# Side-chain changes in a minibinder against molybdenum cofactor guanylyltransferase

The target is molybdenum cofactor guanylyltransferase from *Fulvivirga*.

Target sequence: MTTRKNSDLIGIVLMGGNSQRMGKDKSQISYHDIPQYQYLFQLLSKYCSKVYLSCNAQQPTTIESSFPLIKDVNDNAGPLEGIRSAFKVVNKSILTVPCDMPGINDELILQLINSRNSDLDAVYYSDSDGRINPLFAIWESSCIEELNKFKGDSPRQFLRLVKTKVLKASSEALKNINTPDELKSYQDNQG

Starting binder sequence: QDPDFYTLEEVERIAKALGFTPEERRKLERKARRNAKKNGGKLVLAQEELRAAVVASFERRRRQ

Co-folded model of the target and the binder:
């Protein structure tokens, strides 16, 4: 089961864009001695048969062009567009990871993988405060039909329409870094 | 090309971006060609081979 399910997952690193709150490209921040997108690429490569970087249409860099890319066709479609664009390209279920979560590691990915079953369309995390992290998730290919019908751009709203399992992890493990002050606090605490 | 599988060009570009030596890149290319032969001409890099090469590249970069 675990080996078969690992071999049928495509990894998607959600590159995002420049954050107004962060003032720079989150994918390039080095939380683990290398740019975050490279860390996530190597991490997903352990569990997925192929890994893509997912970019919006306005995020060109020469370094990202060295990796398999999926570009969003709609430049203002919101966070669900990366998942939609991935399913237009790939033929398997996907494991998505956003660049603004430095705590993503082997344990969290294995918990997602080990929670898959044929009755579920998606698996994702909630933290100890009840906040969900829908961009760090497994999305089964069974999502495609409902995703094609869905008119909104909210992963949270979409996930209410399909069968899901929600795993729990600490707020520290699932922390998003969205501002320079948060980045500095995170780096100081790791230090 | 099957989008669920790496092409040889993708393997070469990834290996270059990750700082593989020319010898390491030739090794990966040979393995990818053997896998394609086994898979009816589809160019497939085994997940284990790519994973090991990626991990080794990150360990090498951390030491430097």
């Amino acid at each position: 089961m675990t080996t078969r399910k690992n071999s049928d997952l495509i990894g998607i690193v959600l590159m995002g864009g420049n954050s107004q709150r962060m003032g720079k490209d989150k994918s390039q921040i080095s939380y683990h001695d290398i740019p975050q997108y490279q860390y996530l690429f190597q991490l997903l490569s352990k569990y997925c048969s192929k890994v893509y970087l997912s970019c919006n249409a306005q995020q060109p860099t020469t370094i990202e062009s060295s990796f398999p890319l999926i570009k969003d066709v709609n430049d203002n479609a919101g966070p669900l567009e990366g998942i939609r664009s991935a399913f237009k390209v790939v033929n398997k279920s996907i494991l998505t990871v956003p660049c603004d979560m430095p705590g993503i590691n082997d344990e969290l990915i294995l918990q997602l993988i080990n929670s898959r079953n044929s009755d579920l369309d998606a698996v994702y995390y909630s933290d100890s405060d009840g906040r969900i992290n829908p961009l760090f998730a497994i999305w089964e290919s069974s999502c495609i039909e409902e995703l094609n019908k869905f008119k909104g751009d909210s992963p949270r709203q979409f996930l209410r329409l399909v069968k899901t399992k929600v795993l729990k992890a600490s707020s520290e493990a699932l922390k998003n870094i969205n501002t320079p002050d948060e980045l500095k606090s995170y780096q100081d605490n790791q230090g | 090309q099957d989008p669920d599988f790496y092409t040889l060009e993708e393997v070469e570009r990834i290996a270059k971006a990750l700082g593989f030596t020319p010898e390491e890149r030739r090794k990966l290319e040979r393995k990818a060609r053997r896998n394609a032969k086994k898979n009816g001409g589809k160019l497939v890099l085994a997940q284990e081979e790519l994973r090991a090469a990626v991990v080794a590249s990150f360990e090498r970069r951390r030491r430097q």

All structures and binding outcomes here are computed predictions, with no affinity measurements behind them.

## Trial 1

Three binder residues change: phenylalanine 5 to leucine, tyrosine 6 to tryptophan and leucine 18 to valine. In the starting design, which serves as the reference, Phe5 makes a backbone hydrogen bond to target Lys50. Tyr6 rests on target Lys50 and Pro68 and hydrogen-bonds to the Val51 backbone, while Leu18 grazes target Phe67.

Against the reference, the variant is predicted to be far worse, and it has no reliable pose. Losing the tyrosine hydroxyl may matter, but the mutations cannot be judged separately.

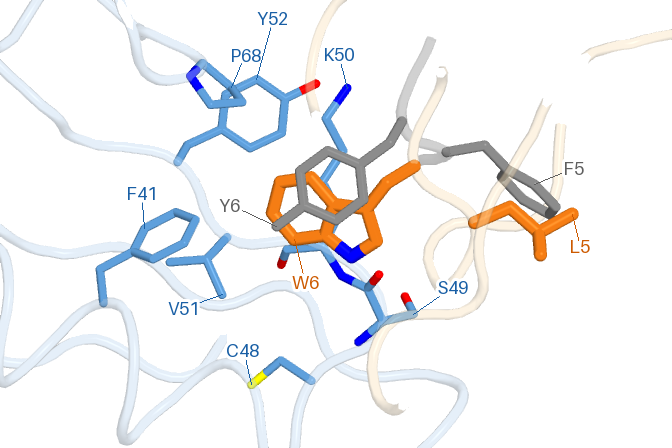
Tyrosine 6 to tryptophan and phenylalanine 5 to leucine, overlaid on the reference pose, with old side chains gray, new ones orange and target residues, including Lys50, Val51 and Pro68, blue. In every panel, a dashed line is a polar contact in that particular model; the text follows the consensus of the predictions, so the two can differ.

## Trial 2

The mutation is arginine 13 to phenylalanine, in the binder's first helix, where the arginine lies against target Ser66.

As a result, much predicted affinity is lost, and the reference stays. The binder cannot be placed with confidence. A flexible, charged side chain may suit this polar loop better in the present setting, though the contacts do not establish why.

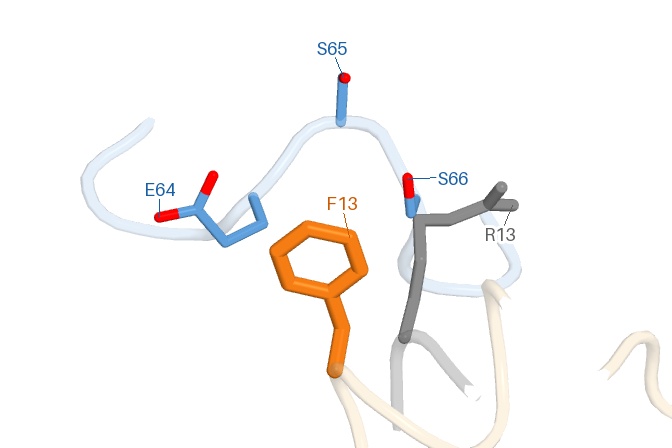
Arginine 13 to phenylalanine, beside target Glu64, Ser65 and Ser66.

## Trial 3

This trial combines arginine 13 to aspartate, alanine 17 to valine and arginine 51 to leucine. The original residues touch target Ser66, Phe67 and Lys46, respectively.

Predicted binding suffers, and the mutations are dropped. No dependable pose emerges. Reversing a charge, removing another and adding a branched side chain beside target Phe67 could each contribute.

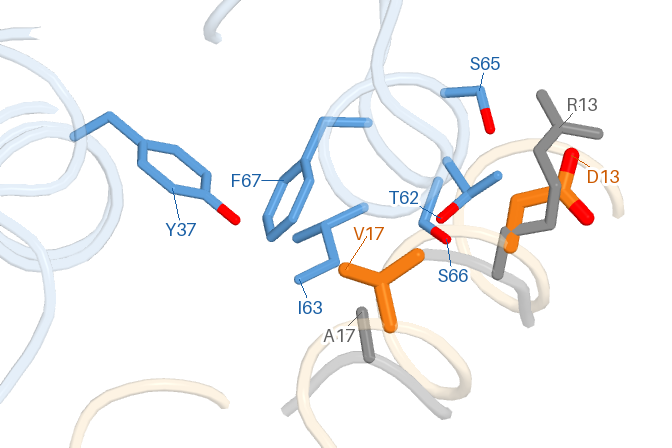
Alanine 17 to valine and arginine 13 to aspartate, overlaid on the reference pose near target Ser66 and Phe67.

## Trial 4

Here the only mutation is alanine 17 to methionine. The alanine's methyl group, on the first helix, sits against the ring of target Phe67.

The variant comes out worse than the reference in the prediction and is set aside. Its placement is uncertain. The helix probably approaches the ring too closely to admit a longer side chain, even a flexible, hydrophobic one.

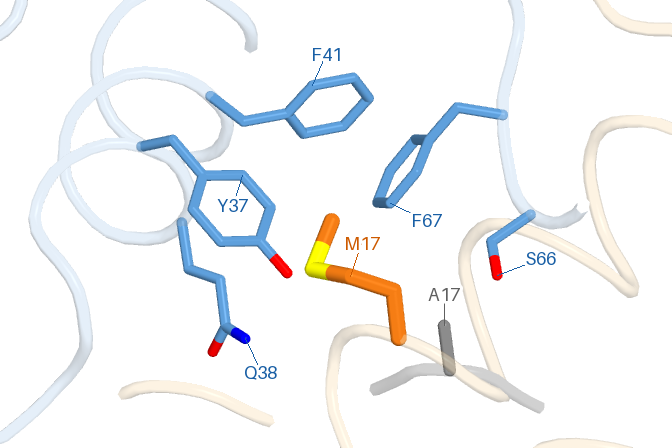
Alanine 17 to methionine, with target Tyr37, Phe41 and Phe67.

## Trial 5

The mutations are aspartate 4 to glutamate, arginine 51 to methionine and phenylalanine 58 to methionine. Binder Asp4 contacts target Ile10, Asn91 and Lys92 and hydrogen-bonds to the Asn91 backbone. On the third helix, Arg51 meets target Lys46 and Phe58 meets target Ile34.

These changes cost a great deal of predicted affinity and are not kept. The model settles on no convincing pose. Glutamate preserves the charge but may overshoot the backbone partner, although either methionine could also be responsible.

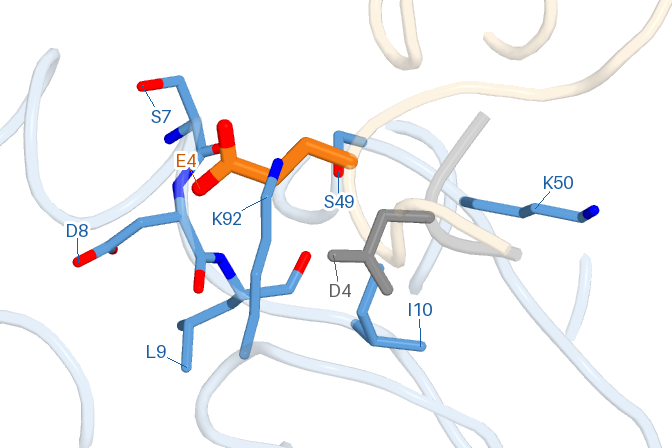
Aspartate 4 to glutamate, overlaid on the reference pose near target Ile10 and Lys92.

## Trial 6

The mutation is glutamine 47 to leucine, in the third helix. The glutamine hydrogen-bonds to the backbone of target Lys46.

Modelled binding suffers, so the reference stands. Leu47 lies against target Ser49, and the pose shifts. Binder Asp2 and Ile14 gain backbone hydrogen bonds to target Lys50 and Ser66, and Asp4 forms a salt bridge with target Lys92. However, binder Pro3 loses target Tyr52 and Val89, and Asp4 loses its bond to Asn91. The polar edge of this site probably favors an amide over a purely hydrophobic side chain.

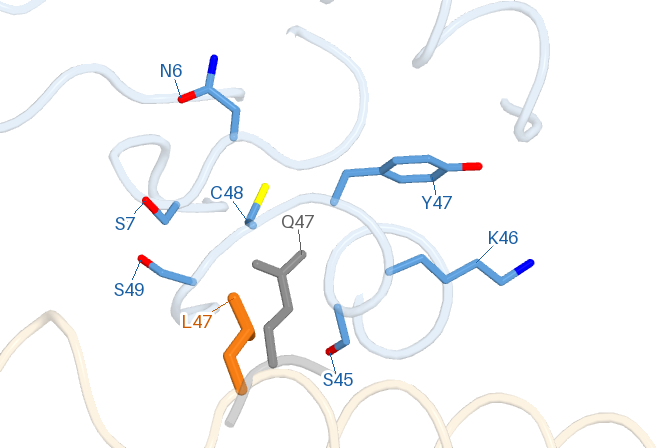
Glutamine 47 to leucine, beside target Ser45, Lys46 and Ser49.

## Trial 7

This variant carries tyrosine 6 to valine, glutamate 10 to tyrosine and arginine 51 to glutamine. Binder Tyr6 and Glu10 both rest on target Pro68 and engage Lys50, the glutamate through a salt bridge. Arg51 contacts target Lys46.

The prediction is far worse than for the reference, which remains. No trustworthy pose is found. Removing both the ring and the charge that meet target Lys50 is a plausible cause, though none of the mutations is isolated.

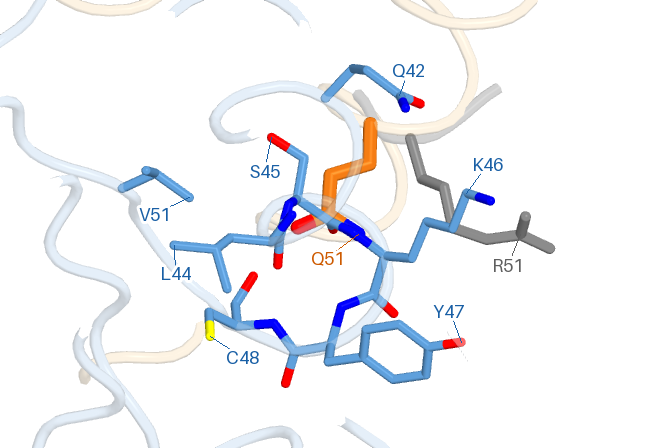
Arginine 51 to glutamine, overlaid on the reference pose near target Ser45 and Lys46.

## Trial 8

The mutation is phenylalanine 5 to methionine, in the binder's N-terminal loop. Phe5 engages target Lys50 through a backbone hydrogen bond.

Predicted affinity is essentially neither gained nor lost, and phenylalanine is retained. Met5 keeps the same bond, while binder Val54, Val55 and Phe58 pick up contacts with target Ser45, Lys46 and Tyr39, respectively. An interaction made through the main chain presumably has little need of the aromatic ring.

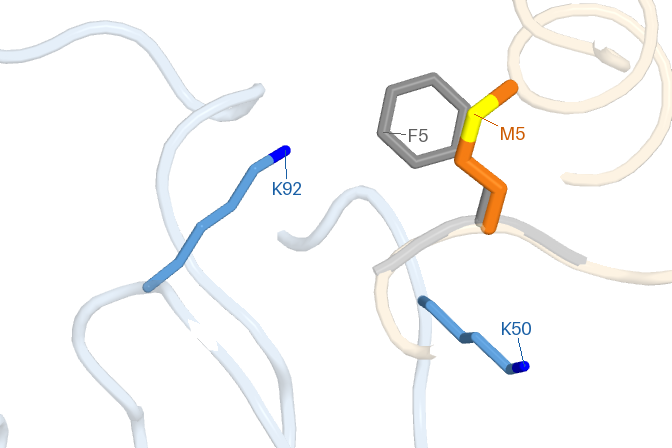
Phenylalanine 5 to methionine, with target Lys50 and Lys92.

## Trial 9

The mutations are proline 3 to valine, aspartate 4 to glutamate and valine 54 to alanine. Binder Pro3 touches target Val89 and makes a backbone hydrogen bond to Tyr52. Asp4 sits among target Ile10, Asn91 and Lys92, and Val54 lies on target Gln42.

Predicted binding suffers heavily, and the set is discarded. The complex has no well-defined arrangement. Replacing proline may loosen the loop, and alanine may leave a gap at the helix, but their effects cannot be separated from the glutamate's.

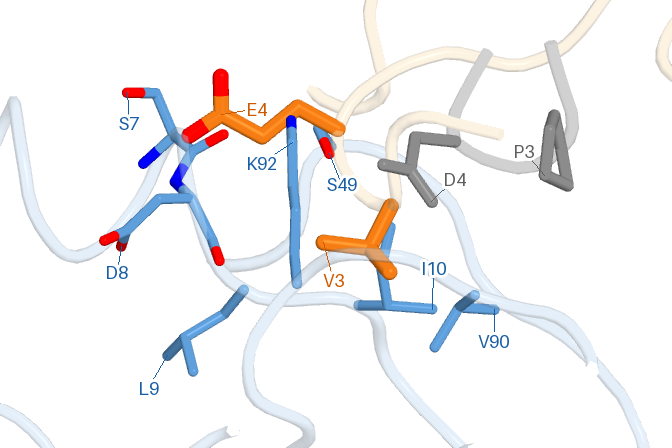
Aspartate 4 to glutamate and proline 3 to valine, overlaid on the reference pose near target Ile10, Val90 and Lys92.

## Trial 10

This trial joins phenylalanine 5 to serine, tyrosine 6 to phenylalanine and alanine 17 to leucine. Binder Phe5 and Tyr6 hydrogen-bond to the target strand at Lys50 and Val51, and Ala17 touches target Phe67.

Relative to the reference, the computed result is far worse, and nothing is carried forward. The pose is unresolved. Phe6 lacks the hydroxyl that probably binds the target backbone, and Leu17 may crowd the helix, as suspected for methionine. The serine's part is unknown.

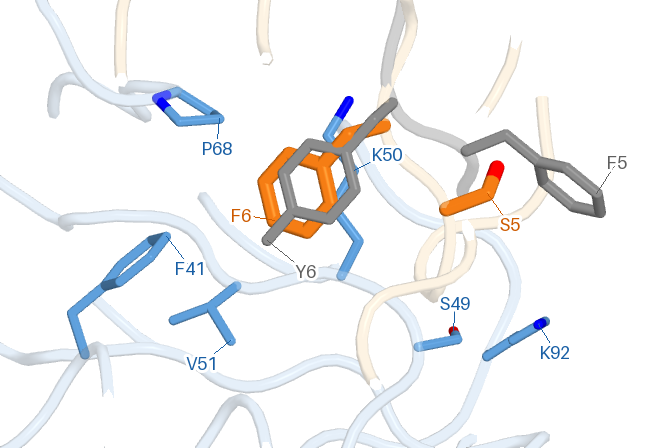
Tyrosine 6 to phenylalanine and phenylalanine 5 to serine, overlaid on the reference pose near target Lys50, Val51 and Pro68.

## Trial 11

The mutations are aspartate 4 to threonine, alanine 17 to tryptophan and arginine 51 to valine. These positions contact, in order, the target's Ile10, Asn91 and Lys92 patch, its Phe67 and its Lys46.

Together they bring a large loss of predicted affinity, leaving the reference in place. No credible pose results. Tryptophan at the apparently tight position 17 is a natural suspect, but the two lost charges may also count.

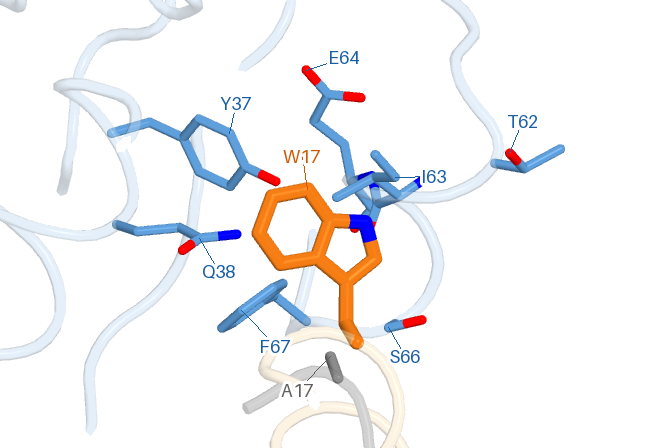
Alanine 17 to tryptophan, overlaid on the reference pose near target Tyr37 and Phe67.

## Trial 12

The variant has glutamate 10 to lysine, glutamine 47 to lysine and arginine 51 to threonine. Binder Glu10 pairs with target Lys50, while Gln47 and Arg51 both meet target Lys46.

Binding is expected to suffer greatly, and the mutations are rejected. The binder finds no reliable placement. Each new lysine would sit near a target lysine, so charge repulsion is a reasonable, though unisolated, explanation.

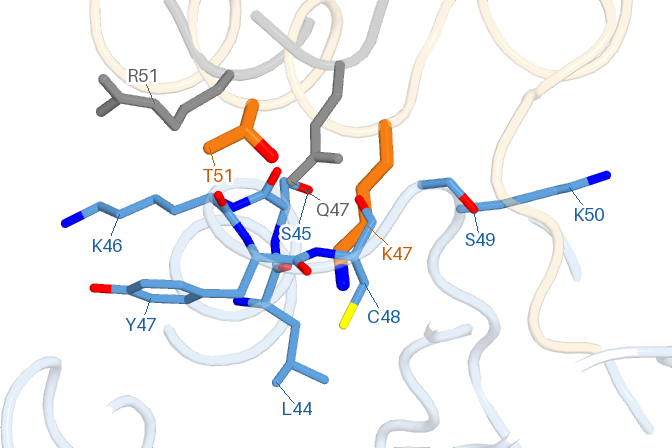
Glutamine 47 to lysine and arginine 51 to threonine, overlaid on the reference pose near target Ser45, Lys46 and Lys50.

## Trial 13

The single mutation is tyrosine 6 to aspartate. The tyrosine packs against target Lys50 and Pro68 and hydrogen-bonds to the Val51 backbone.

The variant is predicted to be far worse than the reference and is abandoned. It yields no secure pose. Aspartate could in principle pair with lysine, but it probably lacks the surface and reach needed here. Tyrosine's combination of ring and hydroxyl appears to matter, consistent with the other replacements at this position.

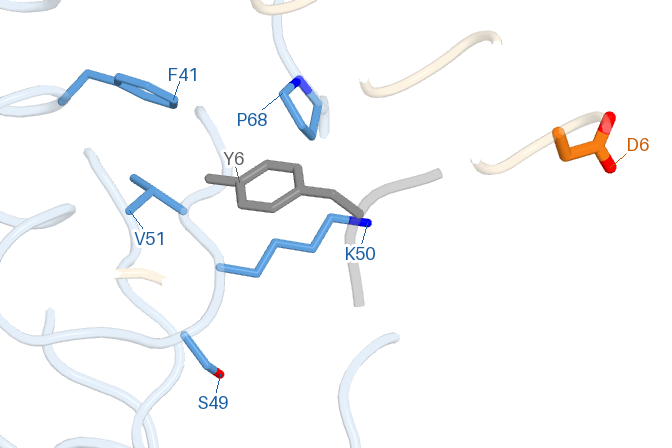
Tyrosine 6 to aspartate, overlaid on the reference pose near target Lys50, Val51 and Pro68.

## Trial 14

The mutation is phenylalanine 58 to leucine, in the third helix, where the ring rests on target Ile34.

As a result, predicted affinity is gained, and this variant becomes the reference. Leu58 lies against target Gln42 instead. Leucine favors helices and may settle more easily against the target's helix, although the exchange of contacts does not fully explain the gain.

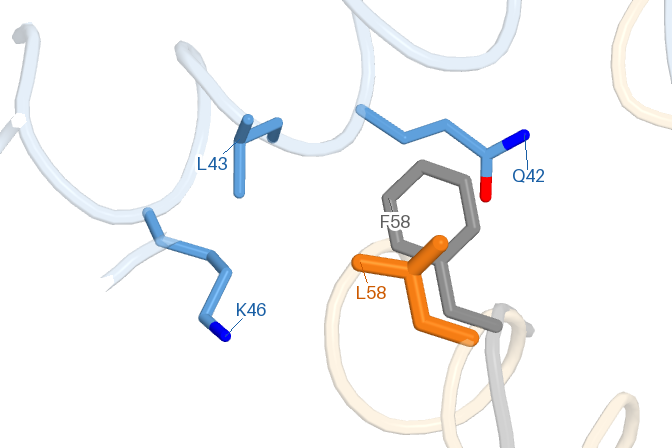
Phenylalanine 58 to leucine, with the earlier binder overlaid on the new pose near target Gln42, Leu43 and Lys46.

## Trial 15

Arginine 13 to phenylalanine is now tested in the Leu58 reference. The arginine still contacts target Ser66.

Predicted binding suffers badly, and Arg13 stays. Again the pose is uncertain. Leucine at position 58 evidently does not suffice to accommodate this mutation, and the contacts offer no clear reason.

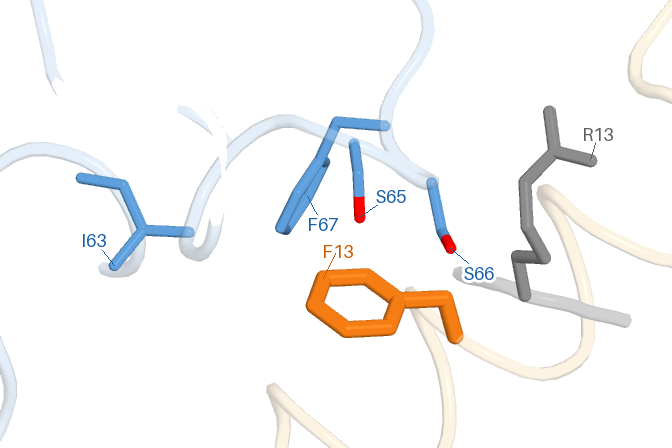
Arginine 13 to phenylalanine, beside target Ser65, Ser66 and Phe67.

## Trial 16

This trial combines arginine 13 to phenylalanine, leucine 18 to phenylalanine and glutamate 48 to aspartate. In the reference, Arg13 touches target Ser66, Leu18 lies against target Gln38, Gln42 and Phe67, and Glu48 has no persistent partner.

The variant is predicted to be worse than the reference and is not adopted. It does take up a pose, though a shifted one: Phe13 meets target Ser66, Phe18 meets target Gln38 and Phe41, and Asp48 brushes target Lys5. Binder Asp4, Gln47 and Leu50 gain target Ser49, Ser45 and Phe41, respectively, while Pro3, Asp4 and Val54 lose Tyr52, Lys92 and Gln42. The new ring at position 18 may help seat the helix without offsetting these losses.

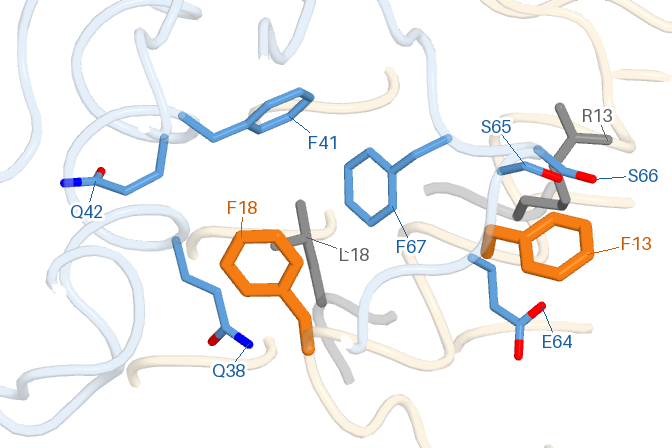
Leucine 18 to phenylalanine and arginine 13 to phenylalanine, with target Gln38, Phe41, Ser66 and Phe67.

## Trial 17

The mutation is glutamate 10 to asparagine. The glutamate, on the first helix, forms a salt bridge with target Lys50 and touches Pro68.

The change causes a large loss of predicted affinity, so Glu10 is kept. No dependable pose remains. Asparagine is shorter and neutral, which suggests that polarity alone cannot replace a carboxylate able to reach the lysine.

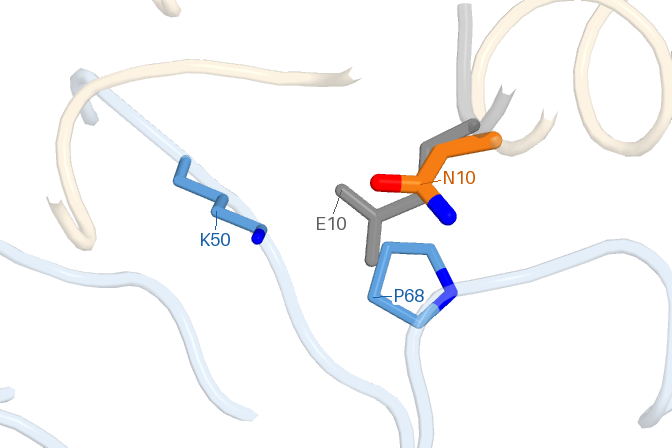
Glutamate 10 to asparagine, overlaid on the reference pose near target Lys50 and Pro68.

## Trial 18

The mutations are arginine 13 to phenylalanine, leucine 18 to phenylalanine and leucine 58 to tyrosine. Arg13 contacts target Ser66, Leu18 contacts target Gln38, Gln42 and Phe67, and Leu58 contacts target Gln42.

Predicted binding improves greatly, and the variant becomes the reference. Phe13 spreads over target Glu64, Ser66 and Phe67, Phe18 over Gln38, Phe41 and Gln42, and Tyr58 over Ile34, Tyr39 and Gln42. As the pose shifts, binder Asp2 gains a backbone hydrogen bond to target Lys50, Pro3 reaches Val90 and Tyr6 reaches Phe41. Pro3 loses its bond to target Tyr52, and Asp4 its packing against Lys92.

The rings probably cooperate to cover a broad, partly aromatic surface. Tyr58 cannot take sole credit, since this variant also differs from that of trial 16 in retaining Glu48.

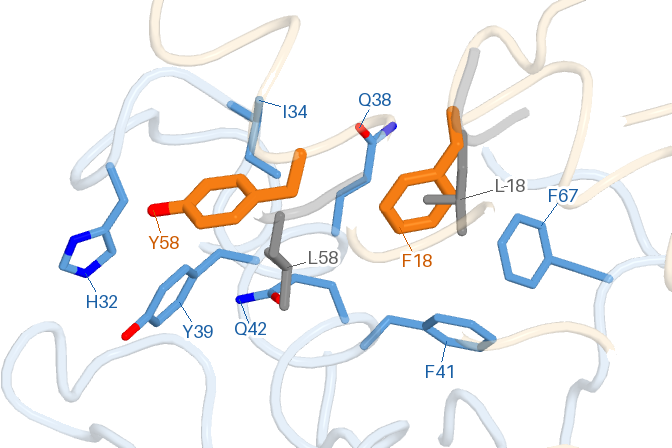
Leucine 18 to phenylalanine and leucine 58 to tyrosine, with target Ile34, Gln38, Tyr39, Phe41 and Gln42.

## The final design and what the target favors

The best design is that of trial 18, with Phe13, Phe18 and Tyr58. Its modelled interface is confident, and it is predicted to bind far better than the starting design.

Final binder sequence: QDPDFYTLEEVEFIAKAFGFTPEERRKLERKARRNAKKNGGKLVLAQEELRAAVVASYERRRRQ

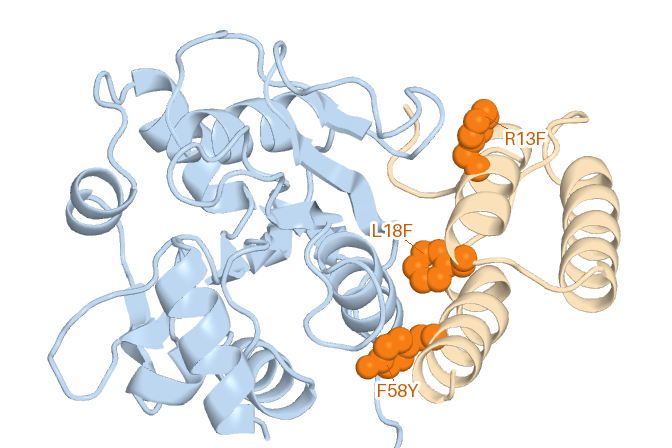
The whole final complex, with the target pale blue, the binder pale orange and the side chains that differ from the start as orange spheres.

The predictions favor anchoring the binder at target Lys50, Val51 and Pro68, with tyrosine at binder position 6 for packing and hydrogen bonding and glutamate at position 10 for the salt bridge. Position 5 works through its backbone and tolerates methionine. Asp4, which pairs with target Lys92 in the final model, and Arg51, beside target Ser45 and Lys46, seem worth keeping, though neither was changed alone.

Around target Phe41 and Phe67, the models favor hydrophobic packing from binder Ile14, Val54 and a small Ala17. Aromatic side chains at positions 13, 18 and 58 do best together, extending the interface from target Ile34 and Tyr39 to the loop around Ser66.

The predictions argue against enlarging position 17, removing the charge at position 10, replacing Tyr6 or exchanging the polar Gln47 for leucine. They also disfavor phenylalanine at position 13 on its own, since it appears to need the accompanying changes.